The target is UPF0125 protein KDG44_14005 from Pseudomonadota, or possibly one domain of it: MRIQVELAWSPRAGEVQLLTLTLPQGATIADAIAKAVARGVWDSPPELAPAVWGRARDASHPLRDGDRLELLRPLAADPMEARRRRHRGARQAKK

The starting binder is a nanobody: EVQLVESGGGLVQAGGSLRLSCVASGITLSGRNLAWYRQPPGNERDWVATIMPKSAYYADSVKGRFTVSRDNAKNTLYLQMNSLEPEDTATYYCWDIKTDIWGQGTLVTVSS

Predicted complex (target, then binder):
Amino acid sequence: MRIQVELAWSPRAGEVQLLTLTLPQGATIADAIAKAVARGVWDSPPELAPAVWGRARDASHPLRDGDRLELLRPLAADPMEARRRRHRGARQAKK
Amino acid sequence: EVQLVESGGGLVQAGGSLRLSCVASGITLSGRNLAWYRQPPGNERDWVATIMPKSAYYADSVKGRFTVSRDNAKNTLYLQMNSLEPEDTATYYCWDIKTDIWGQGTLVTVSS
């Protein structure tokens, strides 16, 4: 049995990217992130706060067919712009 | 061609331990995202664990009892299962997330 999950994230302010993932029944947020990495969405799993239908969830949370998985954080923008965006939202300023 | 082969299943008494192996060919497991699933008799496949290069995640029902690991030199994924319970009885499968390839499964039976 397969499920379809919609992955949503914001690569930059004002932009939302969507991807439909096909996963096995019982798949979790961790599996969805791993699938997106395998598809080339990111080079490695992002440091994002996952949410399903707007509620924060752990990576071990099981997904159901038709779920929307949101990855919440500020965009990792250009180096200087990201550091100056205050606030916001987004942000993983490494200082 | 990618192939995954599980082994190490068998009959074990409750409270016992077992280590499952998943040997890969056609891919190198180093750096890949992989998962263990299980299918109890007469039930749907359930998630057990997922391993990524720097993290591992476990179902609540196995947390603290099962450990997923890999040995890159042997191109092998392991599932160490401790404190086994009859509810752990299932066919266990490994899954390569990138290629969507599954192993054929190895049966674990936990008796009272």

The site centres on a target helix that presents A30, D31, A34, K35 and A38. Around it lie the target's strand residues R2 and P24 and loop residues including T28, S44, P45, A59 and S60. The nanobody meets this surface with its three binding loops, CDR1 to CDR3, and its framework residues Y37, W47 and W102. Numbering runs sequentially along each chain and follows no antibody scheme.

Nothing here is measured; all structures and outcomes are a model's predictions. Each design is made from the best so far, the incumbent, and compared with it.

## A longer acid in CDR3

What does D100->E do to the starting nanobody? The design scores below it. Binder D100 forms a salt bridge with target R2, whereas the variant cannot be placed reliably on the target. The charge is unchanged, so side-chain length may matter here.

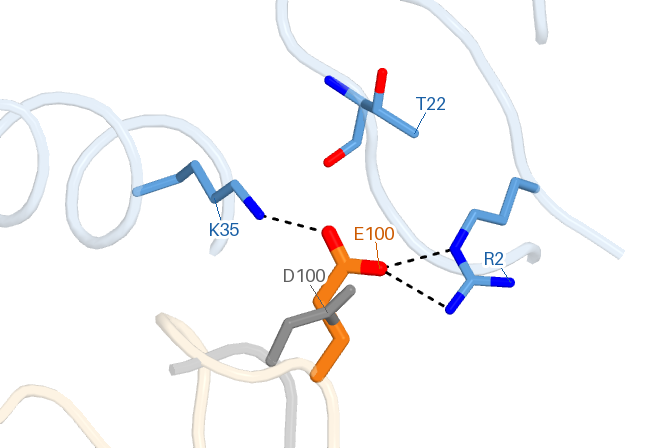
D100->E, with the old side chain in gray, the new one in orange, and target R2, T22 and K35 in blue. Dashes in these pictures mark polar contacts in a single prediction; some don't hold up in repeat predictions, and the text doesn't count them.

## Glutamine and leucine

How do Y58->Q in CDR2 and K98->L in CDR3 fare together? They score below the incumbent, which is still the starting design. Binder Y58 only grazes target S60, while K98 rests against target A38. With no dependable model of the new complex, we cannot assign the loss to either substitution.

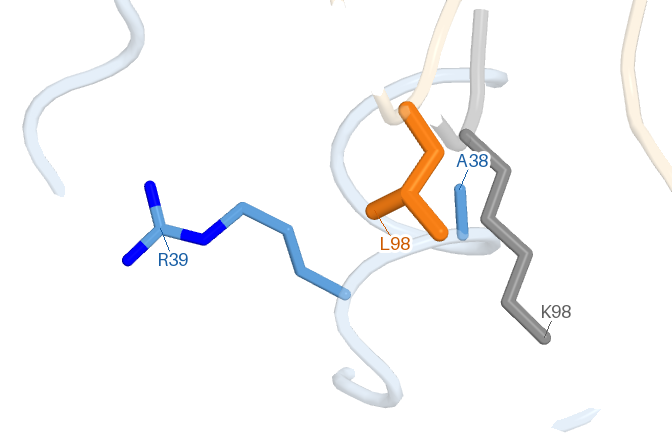
K98->L beside target A38 and R39.

## Methionine and valine

What about Y58->M in CDR2 with I97->V in CDR3? This design scores far above the incumbent, and both substitutions are carried forward. Like the tyrosine, binder M58 just brushes target S60. V97, one carbon smaller than isoleucine, keeps the packing on target A34 and K35 and the backbone hydrogen bond to K35. These contacts do not explain the gain, and neither substitution can be credited alone.

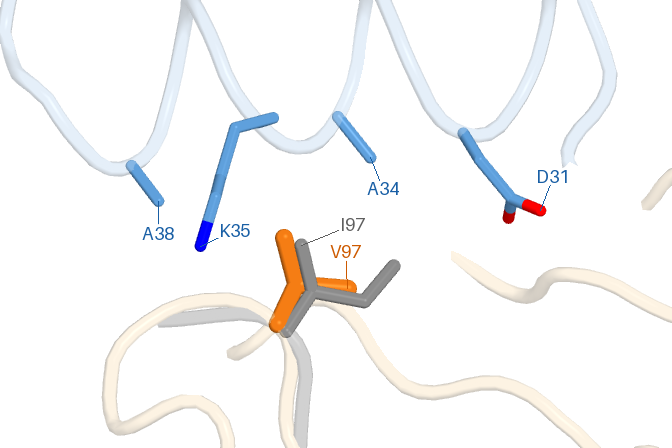
I97->V among target D31, A34, K35 and A38.

## An acid in CDR2

Does T50->D suit the target helix? The result falls far below the incumbent. Binder T50 packs against target A30 and hydrogen-bonds to target D31, but the variant finds no convincing binding mode. Aspartate trades a hydroxyl for a negative charge next to another acid, so repulsion is a plausible cause.

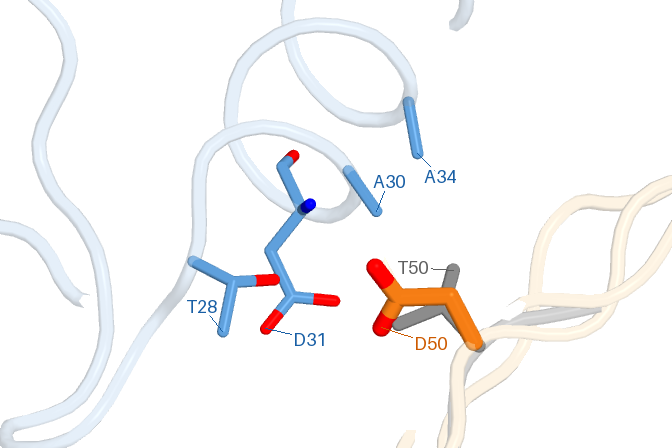
T50->D overlaid on the earlier design's pose, with target T28, A30, D31 and A34.

## An aromatic hydroxyl

Can T50->Y do the threonine's job? It too scores far below the incumbent, and its placement is uncertain. Tyrosine has a hydroxyl, but carries it at the far end of a large ring. That probably fits poorly where threonine meets target A30 and D31 at close range.

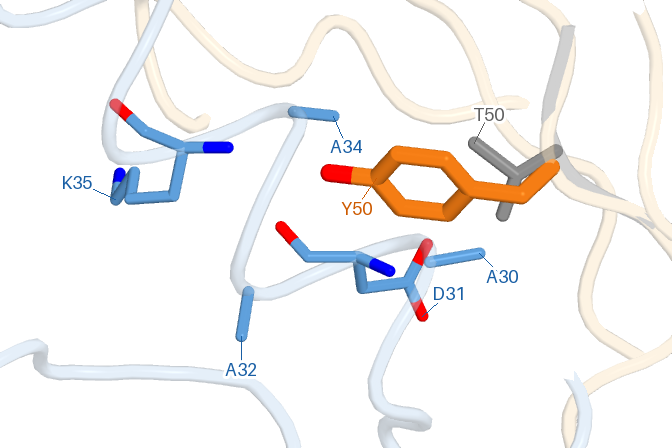
T50->Y laid onto the earlier design's pose, near target A30, D31, A34 and K35.

## Glutamate in a new background

How does D100->E behave now that the binder has M58 and V97? It lands far below the incumbent. This time the model shows E100 forming salt bridges with both target R2 and K35, where aspartate reaches only R2. Elsewhere, binder Y37 gains contact with target A27, while binder W95 loses its packing on target D31. That rearrangement may cost more than the added salt bridge brings.

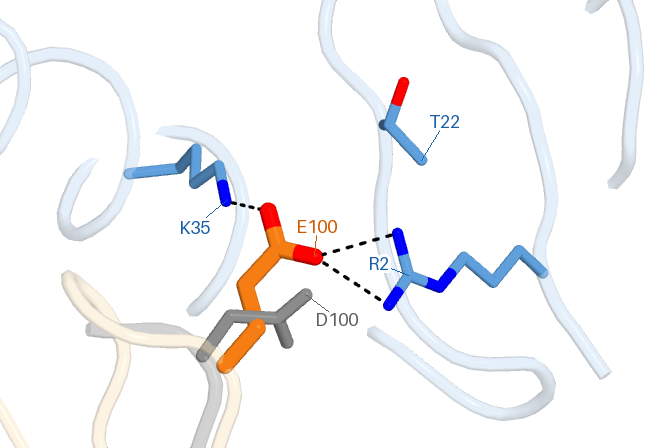
D100->E with target R2, T22 and K35.

## Histidine in CDR1

What follows from A35->H in the binder? The design scores far below the incumbent. The alanine makes only glancing contact with target D31, and the histidine variant yields no trustworthy complex. A light contact need not mean spare room, and the ring may crowd the binder residues gathered around that acid.

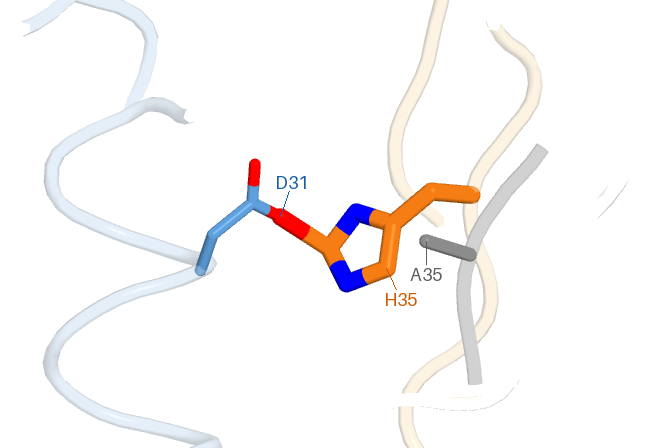
A35->H next to target D31.

## Two added rings

Suppose we combine T50->W in CDR2 with D100->Y in CDR3: where does the pair stand? Far below the incumbent, with no settled orientation on the target. It removes both the hydroxyl that bonds to target D31 and the charge that pairs with target R2. Either loss, or the added bulk, could be responsible.

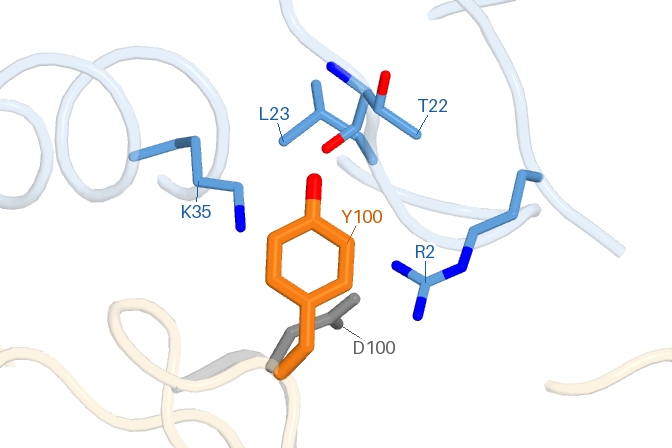
D100->Y superposed on the earlier design's pose, with target R2, T22, L23 and K35.

## Aliphatic for aromatic

What happens with Y57->L in CDR2 and W95->M in CDR3? Together they score far below the incumbent. Binder Y57 lies against target A30 and A59, and W95 against target P24 and D31. The replacements are hydrophobic, yet the model cannot seat the variant with confidence. Broad, flat rings may matter, though this design cannot tell us which one.

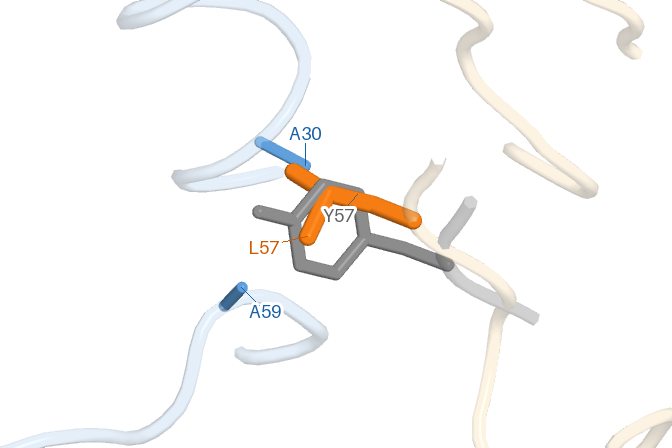
Y57->L facing target A30 and A59.

## Threonine at position 57

And Y57->T on its own? This also comes in far below the incumbent, without a reliable bound structure. Threonine keeps a hydroxyl but is probably too short to span target A30 and A59. As a single substitution, it gives more direct evidence that the tyrosine ring is useful.

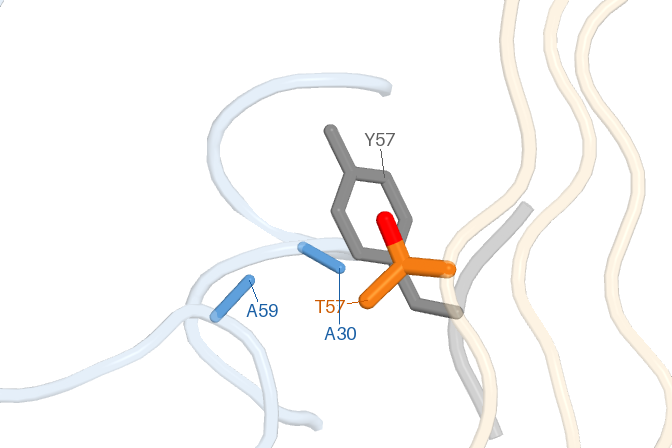
Y57->T with target A30 and A59.

## Valine at position 98

How does CDR3 respond to K98->V? The design scores far below the incumbent. Lysine packs against target A38, while valine only skims target K35 and A38.

The changes spread across the interface. Binder V97 loses its backbone hydrogen bond to target K35, binder Y37 its packing on target P24, and binder E44 its hydrogen bond to target Q25. Binder W47 gains contact with target A30, but binder D60 comes near the like charge of target D58. Lysine's long side chain may help set how the whole nanobody sits.

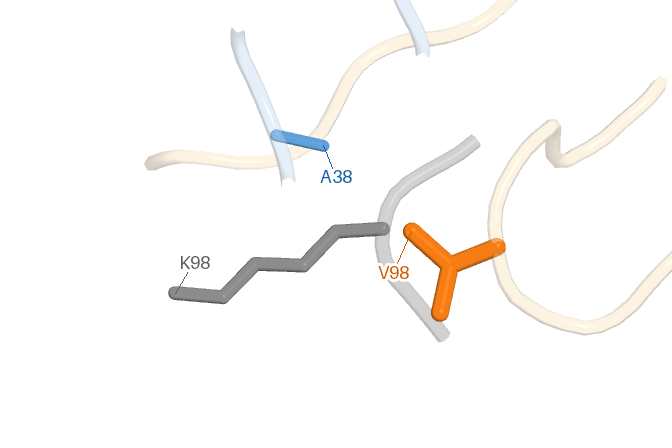
K98->V beside target A38.

## Leucine at position 97

Does V97->L in CDR3 make a difference? It puts the design far below the incumbent. Valine nestles against target A34 and K35, with a backbone hydrogen bond to the latter, while the leucine variant has no clear placement. Valine and isoleucine both make these contacts, and both branch at the first side-chain carbon. Leucine branches farther out, which suggests that shape matters here.

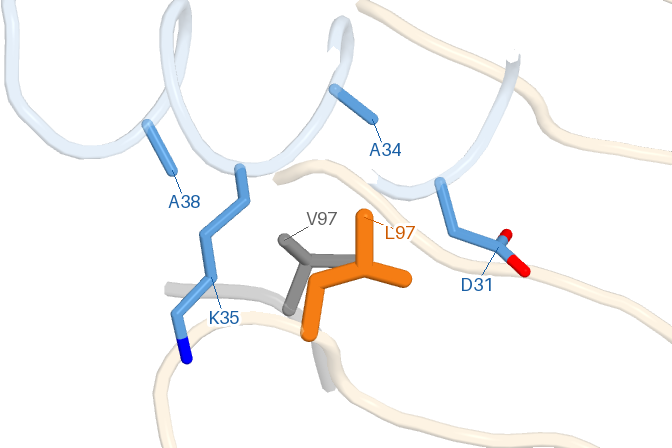
V97->L among target D31, A34, K35 and A38.

## Two substitutions in CDR3

What do W95->V and V97->D do jointly? They score far below the incumbent, and the complex is left uncertain. One removes the ring that covers target P24 and D31. The other puts a charge where valine packs on target A34 and K35. An acid might in principle pair with that lysine, but partly burying a charge is costly. The two effects cannot be separated here.

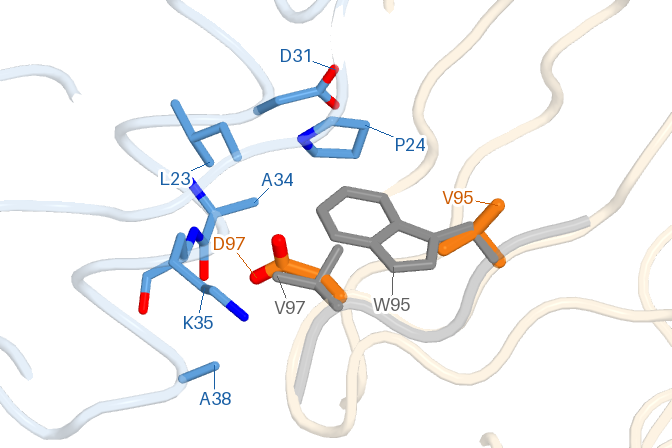
V97->D and W95->V overlaid on the earlier design's pose, with target P24, D31, A34 and K35.

## Proline in CDR1

What is the effect of N33->P? The design scores above the incumbent and takes its place. Binder N33 touches target A34 and hydrogen-bonds to its backbone. Proline gives up that bond but packs against target A34, V37 and A38. Its compact, nonpolar ring seems better matched to this hydrophobic side of the helix, and it may also stiffen the loop.

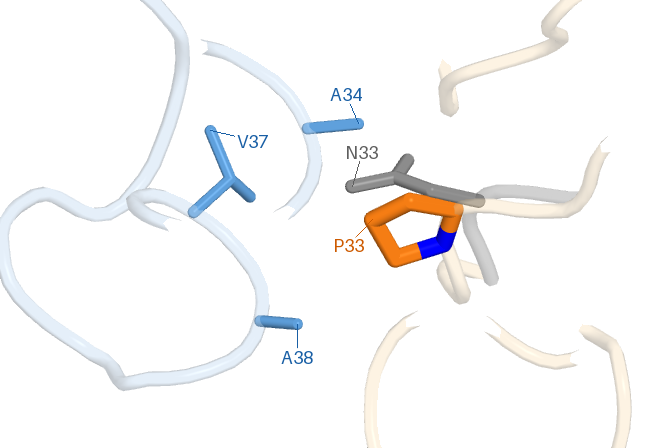
N33->P against target A34, V37 and A38.

## Glycine in CDR3

Where does D100->G leave the design? Far below the incumbent, with no dependable fit to the target. Glycine removes the carboxylate that pairs with target R2 and makes the backbone more flexible. Either could unsettle this end of CDR3.

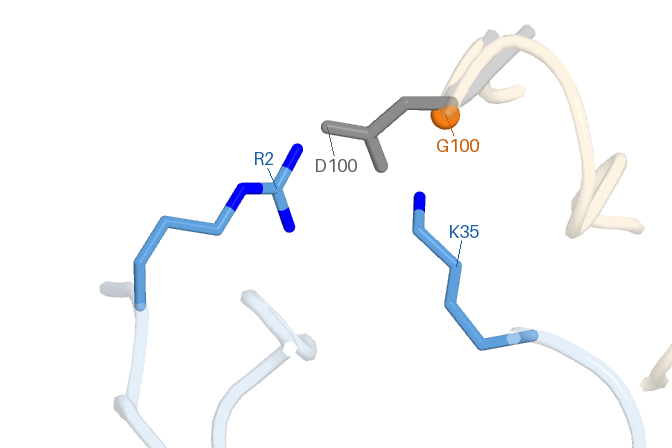
D100->G laid onto the earlier design's pose, with target R2 and K35.

## Valine at position 55

What comes of S55->V in CDR2? It scores above the incumbent and is carried forward. The serine has no consistent contact with the target, whereas valine packs against target P45. A proline ring offers a nonpolar surface, so the gain probably comes from extending hydrophobic contact at the edge of the site.

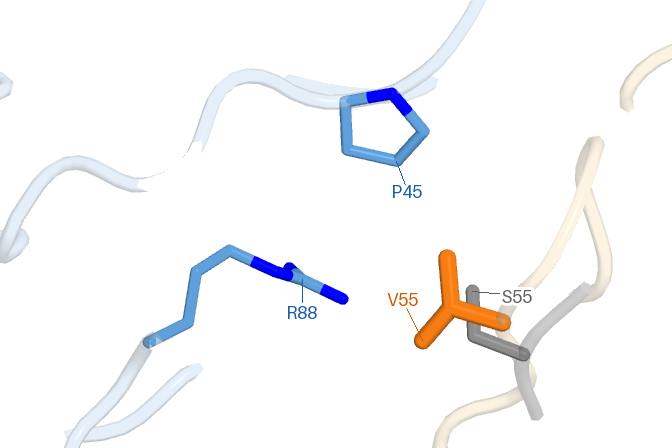
S55->V with target P45 and R88.

## Isoleucine at position 50

How does T50->I compare, given that it keeps threonine's branching? It scores far below the incumbent and cannot be positioned with confidence. Isoleucine could in principle pack on target A30, but it is larger and its side chain cannot hydrogen-bond to target D31. Taken with the other variants here, this suggests a need for both small size and a hydrogen-bond donor.

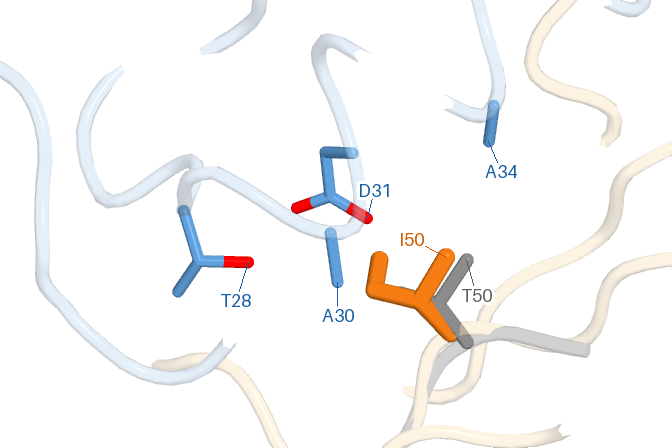
T50->I superposed on the earlier design's pose, with target T28, A30, D31 and A34.

## A shorter side chain in CDR2

What does M52->V bring? The design scores above the incumbent and replaces it. Methionine contacts target I33, A34 and P45, and valine keeps only A34 and P45. The contacts alone do not account for the gain, though a shorter, more rigid side chain may settle more easily between helix and loop.

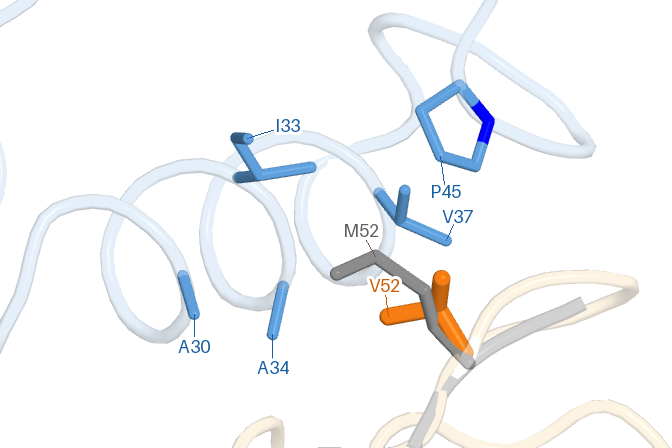
M52->V among target I33, A34, V37 and P45.

## The resulting nanobody

The best design carries N33->P, M52->V, S55->V, Y58->M and I97->V. It scores far above the start, and its interface is predicted with confidence.

Its sequence is: EVQLVESGGGLVQAGGSLRLSCVASGITLSGRPLAWYRQPPGNERDWVATIVPKVAYMADSVKGRFTVSRDNAKNTLYLQMNSLEPEDTATYYCWDVKTDIWGQGTLVTVSS

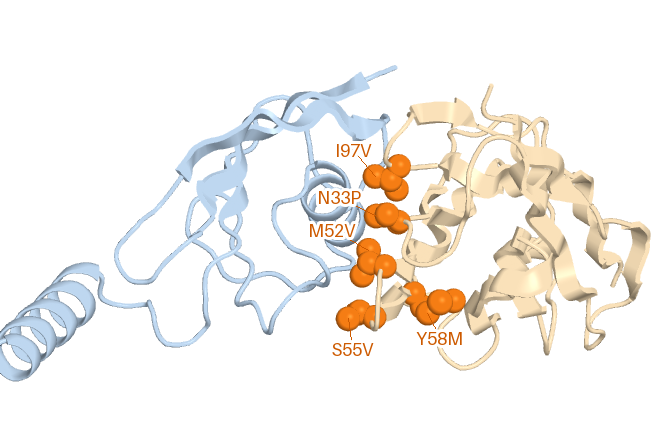
The whole final complex, with the target in pale blue, the binder in pale orange, and side chains that differ from the start as orange spheres.

## What this target wants

The predictions favor compact, nonpolar side chains over the target's alanine-rich helix and nearby P45. Binder P33 covers target A34, V37 and A38, binder V52 spans target A34 and P45, and binder V55 adds contact with that proline. Binder V97 lies on target A34 and K35, although its benefit is seen only together with M58.

The target's charged residues call for closely matched partners. In the final model, target D31 takes hydrogen bonds from binder Y37, W47 and T50, and the small hydroxyl-bearing threonine is favored over every alternative tried. Target R2 pairs with binder D100, where aspartate is favored even over glutamate.

Larger side chains surround these contacts. The predictions support keeping binder Y57 against target A30, I33 and A59, and binder K98 against target A38. Binder W95 and W102 cover target P24, though W95 is only ever changed in combination and W102 is untested.

For predicted binding, the things to avoid are an acid or added bulk at binder position 50, histidine at 35, leucine at 97, valine at 98, loss of the ring at 57, and lengthening or removing the acid at 100. On this surface, the predictions appear to reward the fit of a side chain more than the number of contacts it makes.